The target is the oxygen regulatory protein NreC from Amycolatopsis sp. CA-230715, possibly a single domain of it.

Target sequence: MLRVVVVDDDASIRSGLERALTAAGDIEVVATATGAKAIDVVALHRPDVVLLDQSGFTVLRELRREAPRTKVAMLTASGGDAVATALRAGAAGVVLTDTAPEQLAQLVRTVAAGGVVLPPRSVRGRRVW

Starting binder: SNYEYYTDENGDLEVLGGWIQVYGNPEAYKEFMEKYVPPEDKKEAEEIYEILKEYKEARDAAQ

The predicted pose of the binder on its target:
Amino acid sequence: MLRVVVVDDDASIRSGLERALTAAGDIEVVATATGAKAIDVVALHRPDVVLLDQSGFTVLRELRREAPRTKVAMLTASGGDAVATALRAGAAGVVLTDTAPEQLAQLVRTVAAGGVVLPPRSVRGRRVW
Amino acid sequence: SNYEYYTDENGDLEVLGGWIQVYGNPEAYKEFMEKYVPPEDKKEAEEIYEILKEYKEARDAAQ
């Protein structure tokens, strides 16, 4: 059972991702949190993976320092210019908030296993692939 | 574009549903990007490749 925390300030995104991940059967969302609560929630639950919205690069750096065994992937609504920045800050990749549930579950499994996940050419905000 | 399903010979890179998944081998990513990333987007892909190399170096040093 992979243990996940979802961090996003938008409650609809938190609920939607929780439902999508829970449908996988091998993934448990052990908590959801806003960015302000993320460090405390991760320290309490010690998840395998955190999905963290893009406004949380300060949170990402703190998680890498305080919980280095926890893998972090950044959430974004679009594939802006953040992919290289996220990786340099220590994220295991970038995941789109509207990723289909089956694909989202697979990306979480890859991140938990130590892999890096990258969106296709949409990381530039274009559908170039 | 060719994103349905792809994996390299050793399983170090997998493309599924358009998503690229890299398992600790930056050279598998470099080979993929040279073959499939169009020329106008290769500079961003090369930046990602350099970062993946740094990840591998850090992982190897920790062993």

Every structure and change in binding here is predicted, not measured.

Round 1. Quick sanity check on p.Gly18Val: predicted gain, loss, or wash?

Result: A large loss. The binder's loop residue Gly18 only grazes target Pro119, Pro120 and Trp129, yet valine leaves no reliable pose. The loop may need glycine's flexibility or small size.

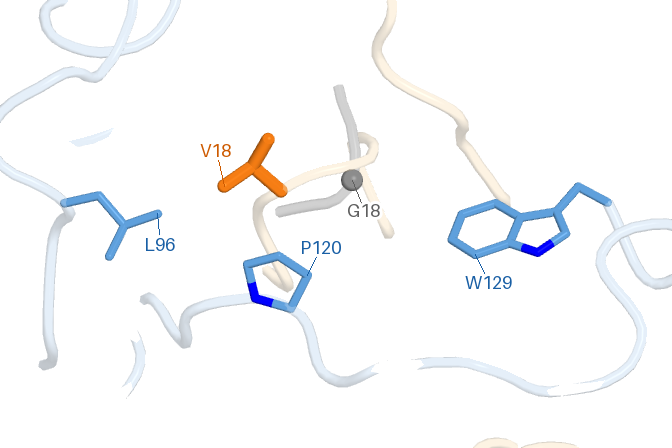
The p.Gly18Val edit near target Leu96, Pro120 and Trp129, with the old side chain gray, the new one orange and target residues blue. The close-ups each come from a single predicted structure, whose polar contacts are dashed; the text counts only contacts that most of the models share.

Round 2. Is the p.Gly18Met + p.Glu54Asp + p.Tyr55Val variant predicted to bind more strongly?

Result: No, it appears weaker. Met18 rests on target Pro120, but Val55 loses tyrosine's hydrogen bonds to the target backbone at Leu87 and Ala91 and its packing on Leu87 and Val116. Asp54 gives up a faint touch on target Arg88. The lost bonds are a plausible cost, though no edit is isolated.

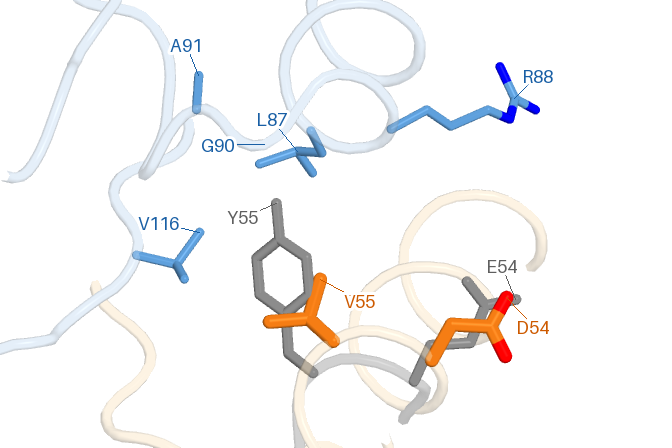
The p.Tyr55Val and p.Glu54Asp edits near target Leu87, Arg88, Ala91 and Val116.

Round 3. Would p.Tyr29Ser + p.Asp41Thr + p.Glu44Gln likely compromise the binder's hold?

Result: Yes, severely, in the prediction. No dependable pose remains. In the binder's helices, Tyr29 covers target Leu118, while Asp41 and Glu44 form salt bridges with target Arg121. Removing an aromatic ring and both negative charges together probably strips away too much.

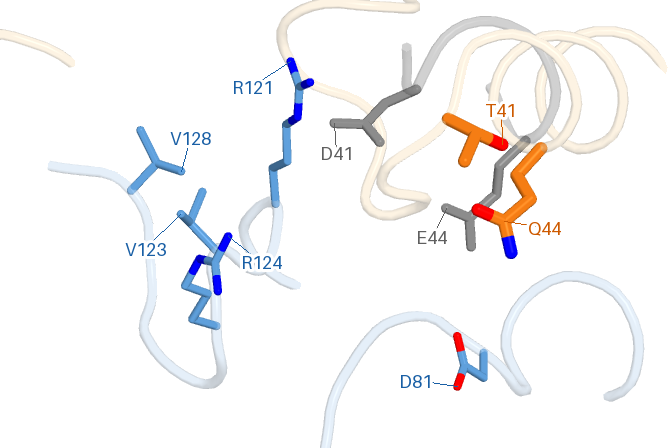
The p.Glu44Gln and p.Asp41Thr edits near target Asp81, Arg121 and Arg124.

Round 4. Is p.Pro38Asp a predicted gain, loss, or wash?

Result: A wash. Unlike the proline in this binder loop, aspartate contacts target Ser122 and Val123 and hydrogen-bonds to the Arg124 backbone. Binder Asp41 loses its salt bridge to target Arg121, however, which may cancel the benefit.

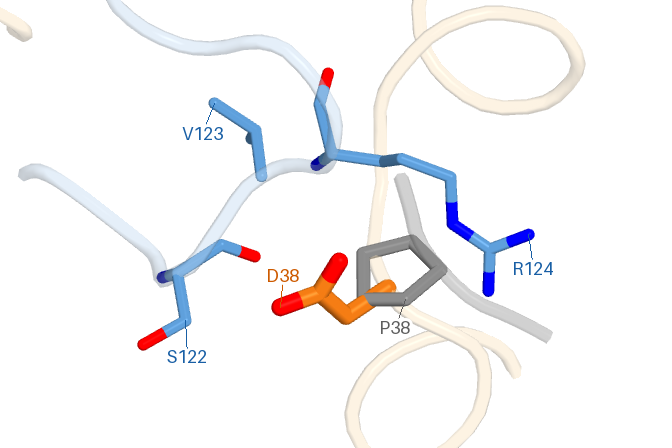
The p.Pro38Asp edit beside target Ser122, Val123 and Arg124.

Round 5. Is p.Tyr23Met predicted to strengthen binding?

Result: Yes, it appears stronger, and this becomes the working design. Tyr23, in a binder loop, packs against and hydrogen-bonds to target Thr110; methionine lies against target Ala113 and Gly115 instead. A flexible, nonpolar chain may fit these small residues well enough to outweigh the lost bond and binder Ile48's lost contact with target Leu118.

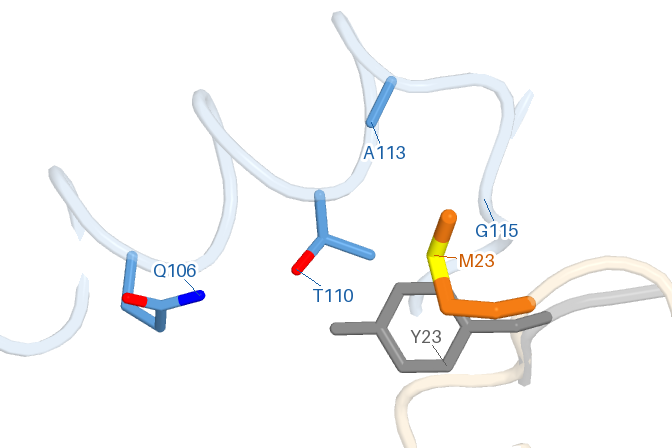
The p.Tyr23Met edit near target Thr110, Ala113 and Gly115.

Round 6. Would p.Tyr3Leu + p.Leu16Ala + p.Val22Tyr likely loosen the hold?

Result: Yes, the predicted loss is large. Leu3 only skims target Trp129, where tyrosine packed, and Ala16 loses a light touch on target Gln103. Tyr22 keeps the strand's backbone bond to target Val116 and adds packing there, but binder Trp19, Met23 and Tyr29 each lose a contact. The added bulk may unsettle its neighbours, though any of the edits could contribute.

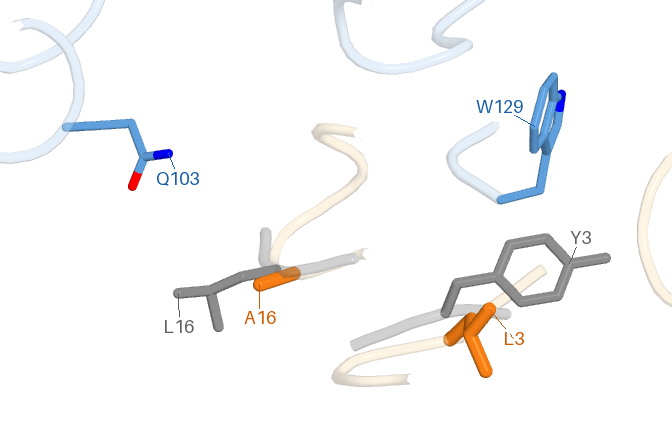
The p.Tyr3Leu and p.Leu16Ala edits with target Gln103 and Trp129.

Round 7. Quick check on p.Trp19Tyr: computed gain, loss, or wash?

Result: A gain, and the edit joins the working design. On the binder's second strand, Trp19 fills a largely nonpolar target pocket including Val95, Leu107, Leu118, Pro119 and Pro120. Tyrosine keeps most of that packing and adds hydrogen bonds to target Thr99 and the Leu96 backbone, so its hydroxyl probably satisfies the pocket's polar edge. Binder Leu16 also regains a backbone bond to target Gln103, and Ile48 returns to target Leu118.

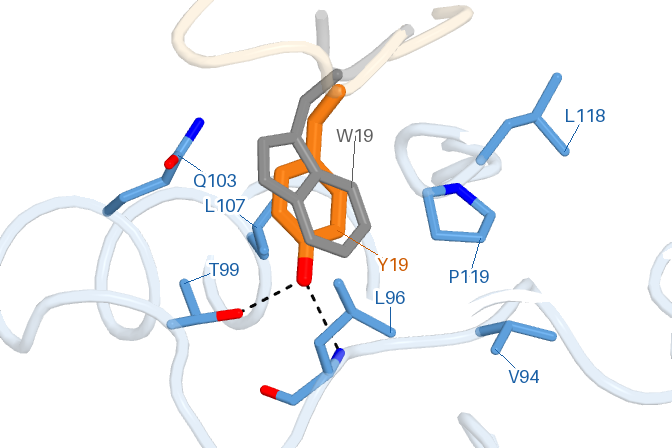
The p.Trp19Tyr edit among target Leu96, Thr99, Leu107 and Leu118.

Round 8. Is the p.Asn2Leu variant predicted to bind more tightly?

Result: No, it appears comparable. Neither side chain at this spot near the binder's N-terminus makes lasting contact with the target.

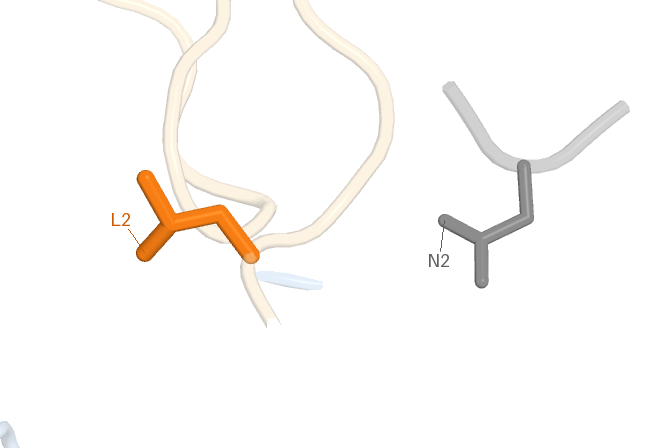
The p.Asn2Leu edit, with the old binder laid onto the new pose and no target residue close enough to draw.

Round 9. Would p.Tyr29Ala + p.Glu44Arg + p.Glu54Arg be expected to compromise the hold?

Result: Yes, it likely weakens. Ala29 no longer reaches target Leu118. Arg44 packs on target Trp129 but brings positive charge close to target Arg121, while Arg54 merely brushes target Arg88. Lost packing and charge repulsion are both plausible causes.

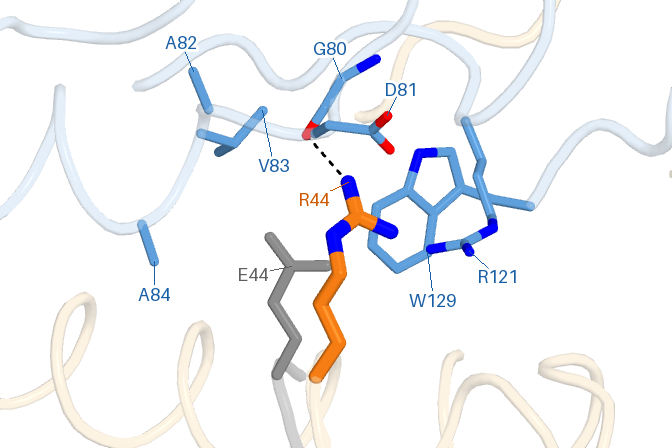
The p.Glu44Arg edit near target Asp81, Arg121 and Trp129.

Round 10. What is the prediction for p.Leu16Asn + p.Tyr19Trp + p.Tyr55Arg: gain, loss, or wash?

Result: A wash. Asn16 loses the backbone bond to target Gln103, and Trp19 fills the pocket without tyrosine's hydrogen bonds. Arg55 keeps the bonds to the target backbone at Leu87 and Ala91 but leaves Val116. Since tyrosine did better at position 19 in round 7, another edit may be compensating.

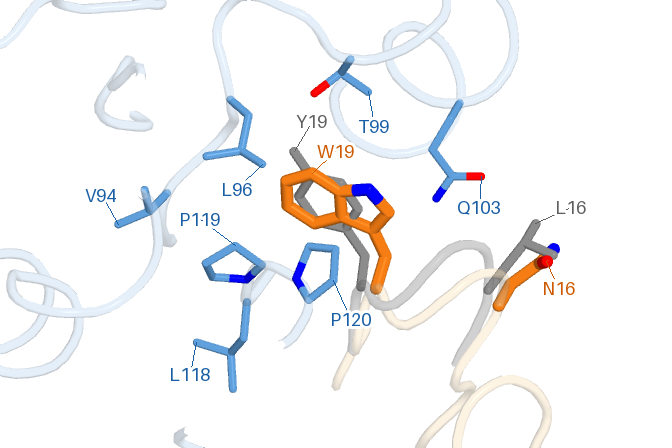
The p.Tyr19Trp and p.Leu16Asn edits near target Leu96, Thr99 and Gln103.

Round 11. Is p.Gly24Asn + p.Pro38Asp + p.Tyr55Arg predicted to bind more strongly?

Result: Yes, it appears to, and all three edits enter the working design. Position 24 stays clear of the target, and Asp38 drops proline's contact with target Trp129. Arg55, on the binder's second helix, replaces tyrosine as donor to the target backbone at Leu87 and Ala91. Arginine suits backbone carbonyls, but the contacts do not explain the gain, and no single edit can claim it.

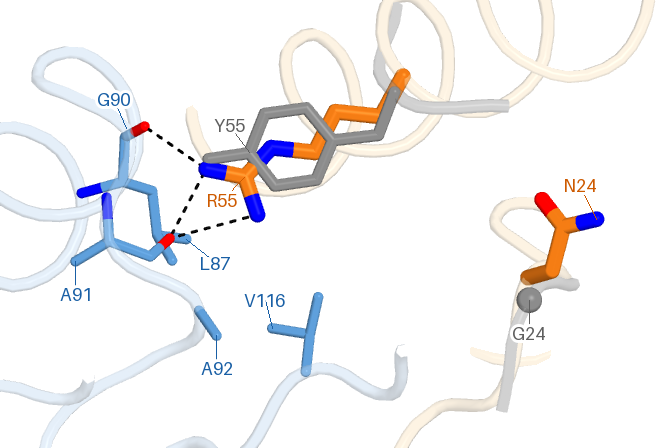
The p.Tyr55Arg and p.Gly24Asn edits, with target Leu87, Ala91 and Val116.

Round 12. Would p.Leu16Arg likely weaken the hold?

Result: Unlikely; the predicted hold stays about the same. Both residues bond to target Gln103 through the binder's first-strand backbone, which may be why the side chain matters little here.

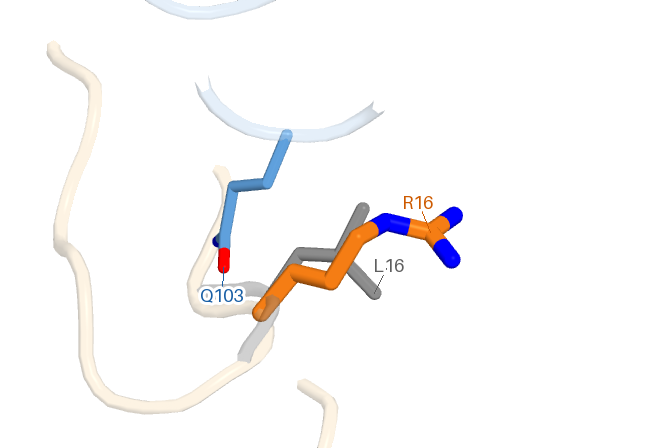
The p.Leu16Arg edit beside target Gln103.

Round 13. Quick sanity check on p.Tyr49Phe: modelled gain, loss, or wash?

Result: A wash. With or without its hydroxyl, this ring on the binder's second helix has no steady target partner. Binder Val15 and Phe32 pick up contacts with target Trp129, to no evident benefit.

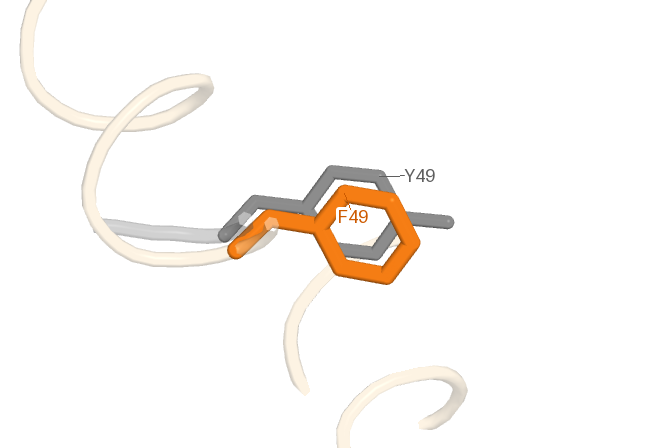
The p.Tyr49Phe edit, with no target residue near enough to draw.

Round 14. Is the p.Tyr19His variant predicted to bind more strongly?

Result: No, it appears weaker. Histidine still bonds to the target's Leu96 backbone but loses the Thr99 bond and the packing on Val95 and Gln103. Binder Leu16 also lets go of target Gln103. The smaller, more polar ring probably underfills the pocket.

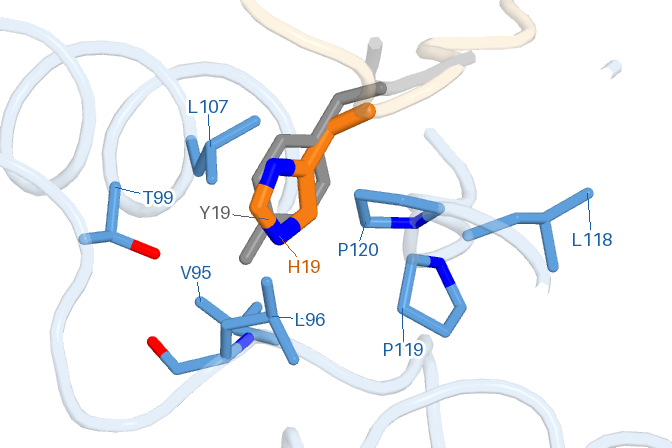
The p.Tyr19His edit among target Val95, Leu96, Thr99 and Leu118.

Round 15. Would p.Tyr3Trp + p.Tyr19Ile + p.Glu44Trp likely compromise the hold?

Result: Yes, drastically, with no trustworthy pose predicted. Tyr3 only brushes target Pro120, so the other edits are likelier causes. Isoleucine lacks Tyr19's ring and hydroxyl, and tryptophan cannot replace Glu44's salt bridge to target Arg121 or accept its hydrogen bonds from the Val83 and Ala84 backbone.

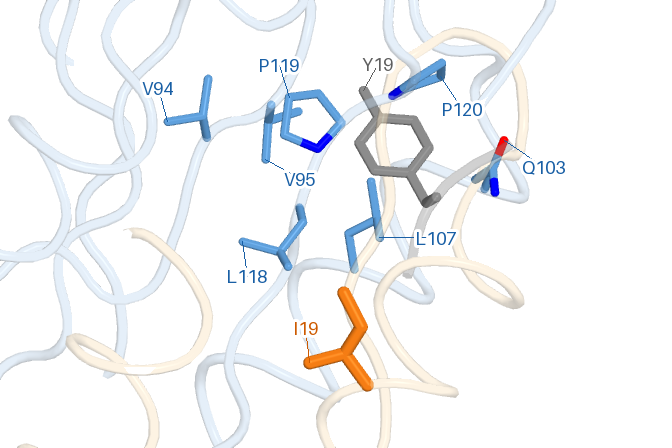
The p.Tyr19Ile edit, laid onto the earlier design's pose, near target Val95, Leu107 and Leu118.

Round 16. Is p.Tyr3Asp + p.Tyr19Phe + p.Tyr36Trp a predicted gain, loss, or wash?

Result: A loss. Asp3 gains a salt bridge to target Arg127, and Trp36 reaches target Trp129. Phe19 keeps the nonpolar packing but cannot hydrogen-bond to target Leu96 or Thr99. The new contacts near the target's C-terminus may be too little compensation.

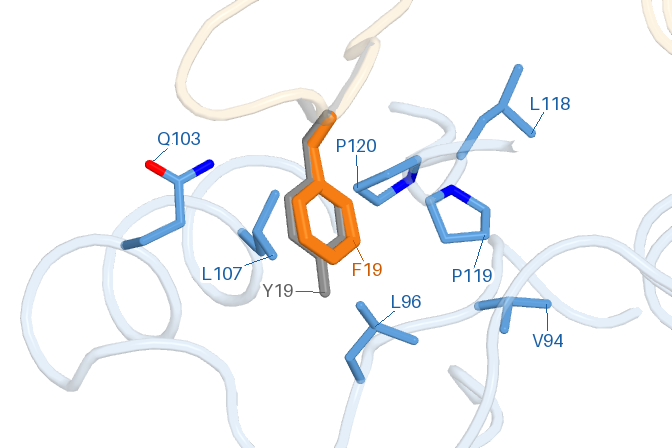
The p.Tyr19Phe edit near target Leu96, Leu107 and Leu118.

Round 17. Is p.Tyr19Phe + p.Met23Gln + p.Glu47Val predicted to tighten binding?

Result: No, binding appears weaker. Phe19 again lacks both hydrogen bonds, Gln23 only grazes target Ala113 and Gly115 where methionine packed, and Val47 forfeits a salt bridge to target Arg88. Each loss could contribute.

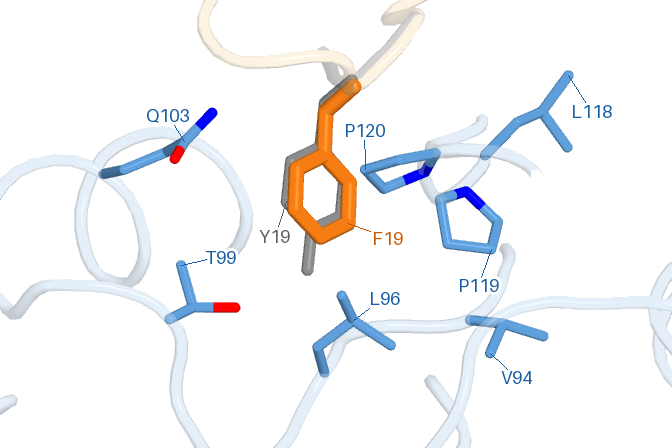
The p.Tyr19Phe edit near target Leu96, Thr99 and Gln103.

The best design overall comes from round 11 and carries p.Trp19Tyr + p.Tyr23Met + p.Gly24Asn + p.Pro38Asp + p.Tyr55Arg. It is predicted to bind far better than the starting binder, with a confidently modelled interface.

Final binder: SNYEYYTDENGDLEVLGGYIQVMNNPEAYKEFMEKYVDPEDKKEAEEIYEILKERKEARDAAQ

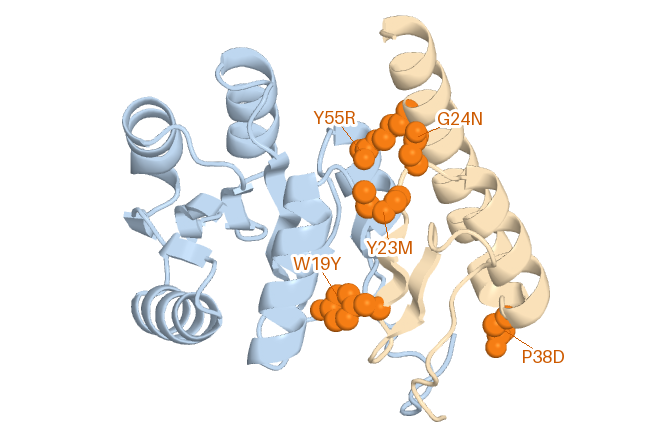
The whole final complex, with the target pale blue, the binder pale orange and the side chains that differ from the start as orange spheres.

What does this target want from a binder? The predictions favor a strand whose backbone pairs with target Leu118 and Val116 through binder Ile20 and Val22, with Gln21 bonding to target Thr110. Tyrosine does best at binder position 19, apparently by filling the nonpolar pocket while bonding to target Leu96 and Thr99. Flexible, nonpolar Met23 suits target Ala113 and Gly115.

From the binder's helices, the predictions favor nonpolar Tyr29, Ile48, Ile51 and Leu52 over the patch around target Leu87, Val116 and Leu118. Acidic Asp41 and Glu44 meet target Arg121, Glu47 meets target Arg88, and a long hydrogen-bond donor at position 55 reaches the target backbone at Leu87 and Ala91.

They disfavor valine at binder position 18 and histidine at 19. On the weaker evidence of combined edits, they also argue against phenylalanine or isoleucine at 19, bulk at 22, small side chains at 29 or 55, and losing the negative charge facing target Arg121. Extra contacts with the target's C-terminal tail bring no clear predicted benefit.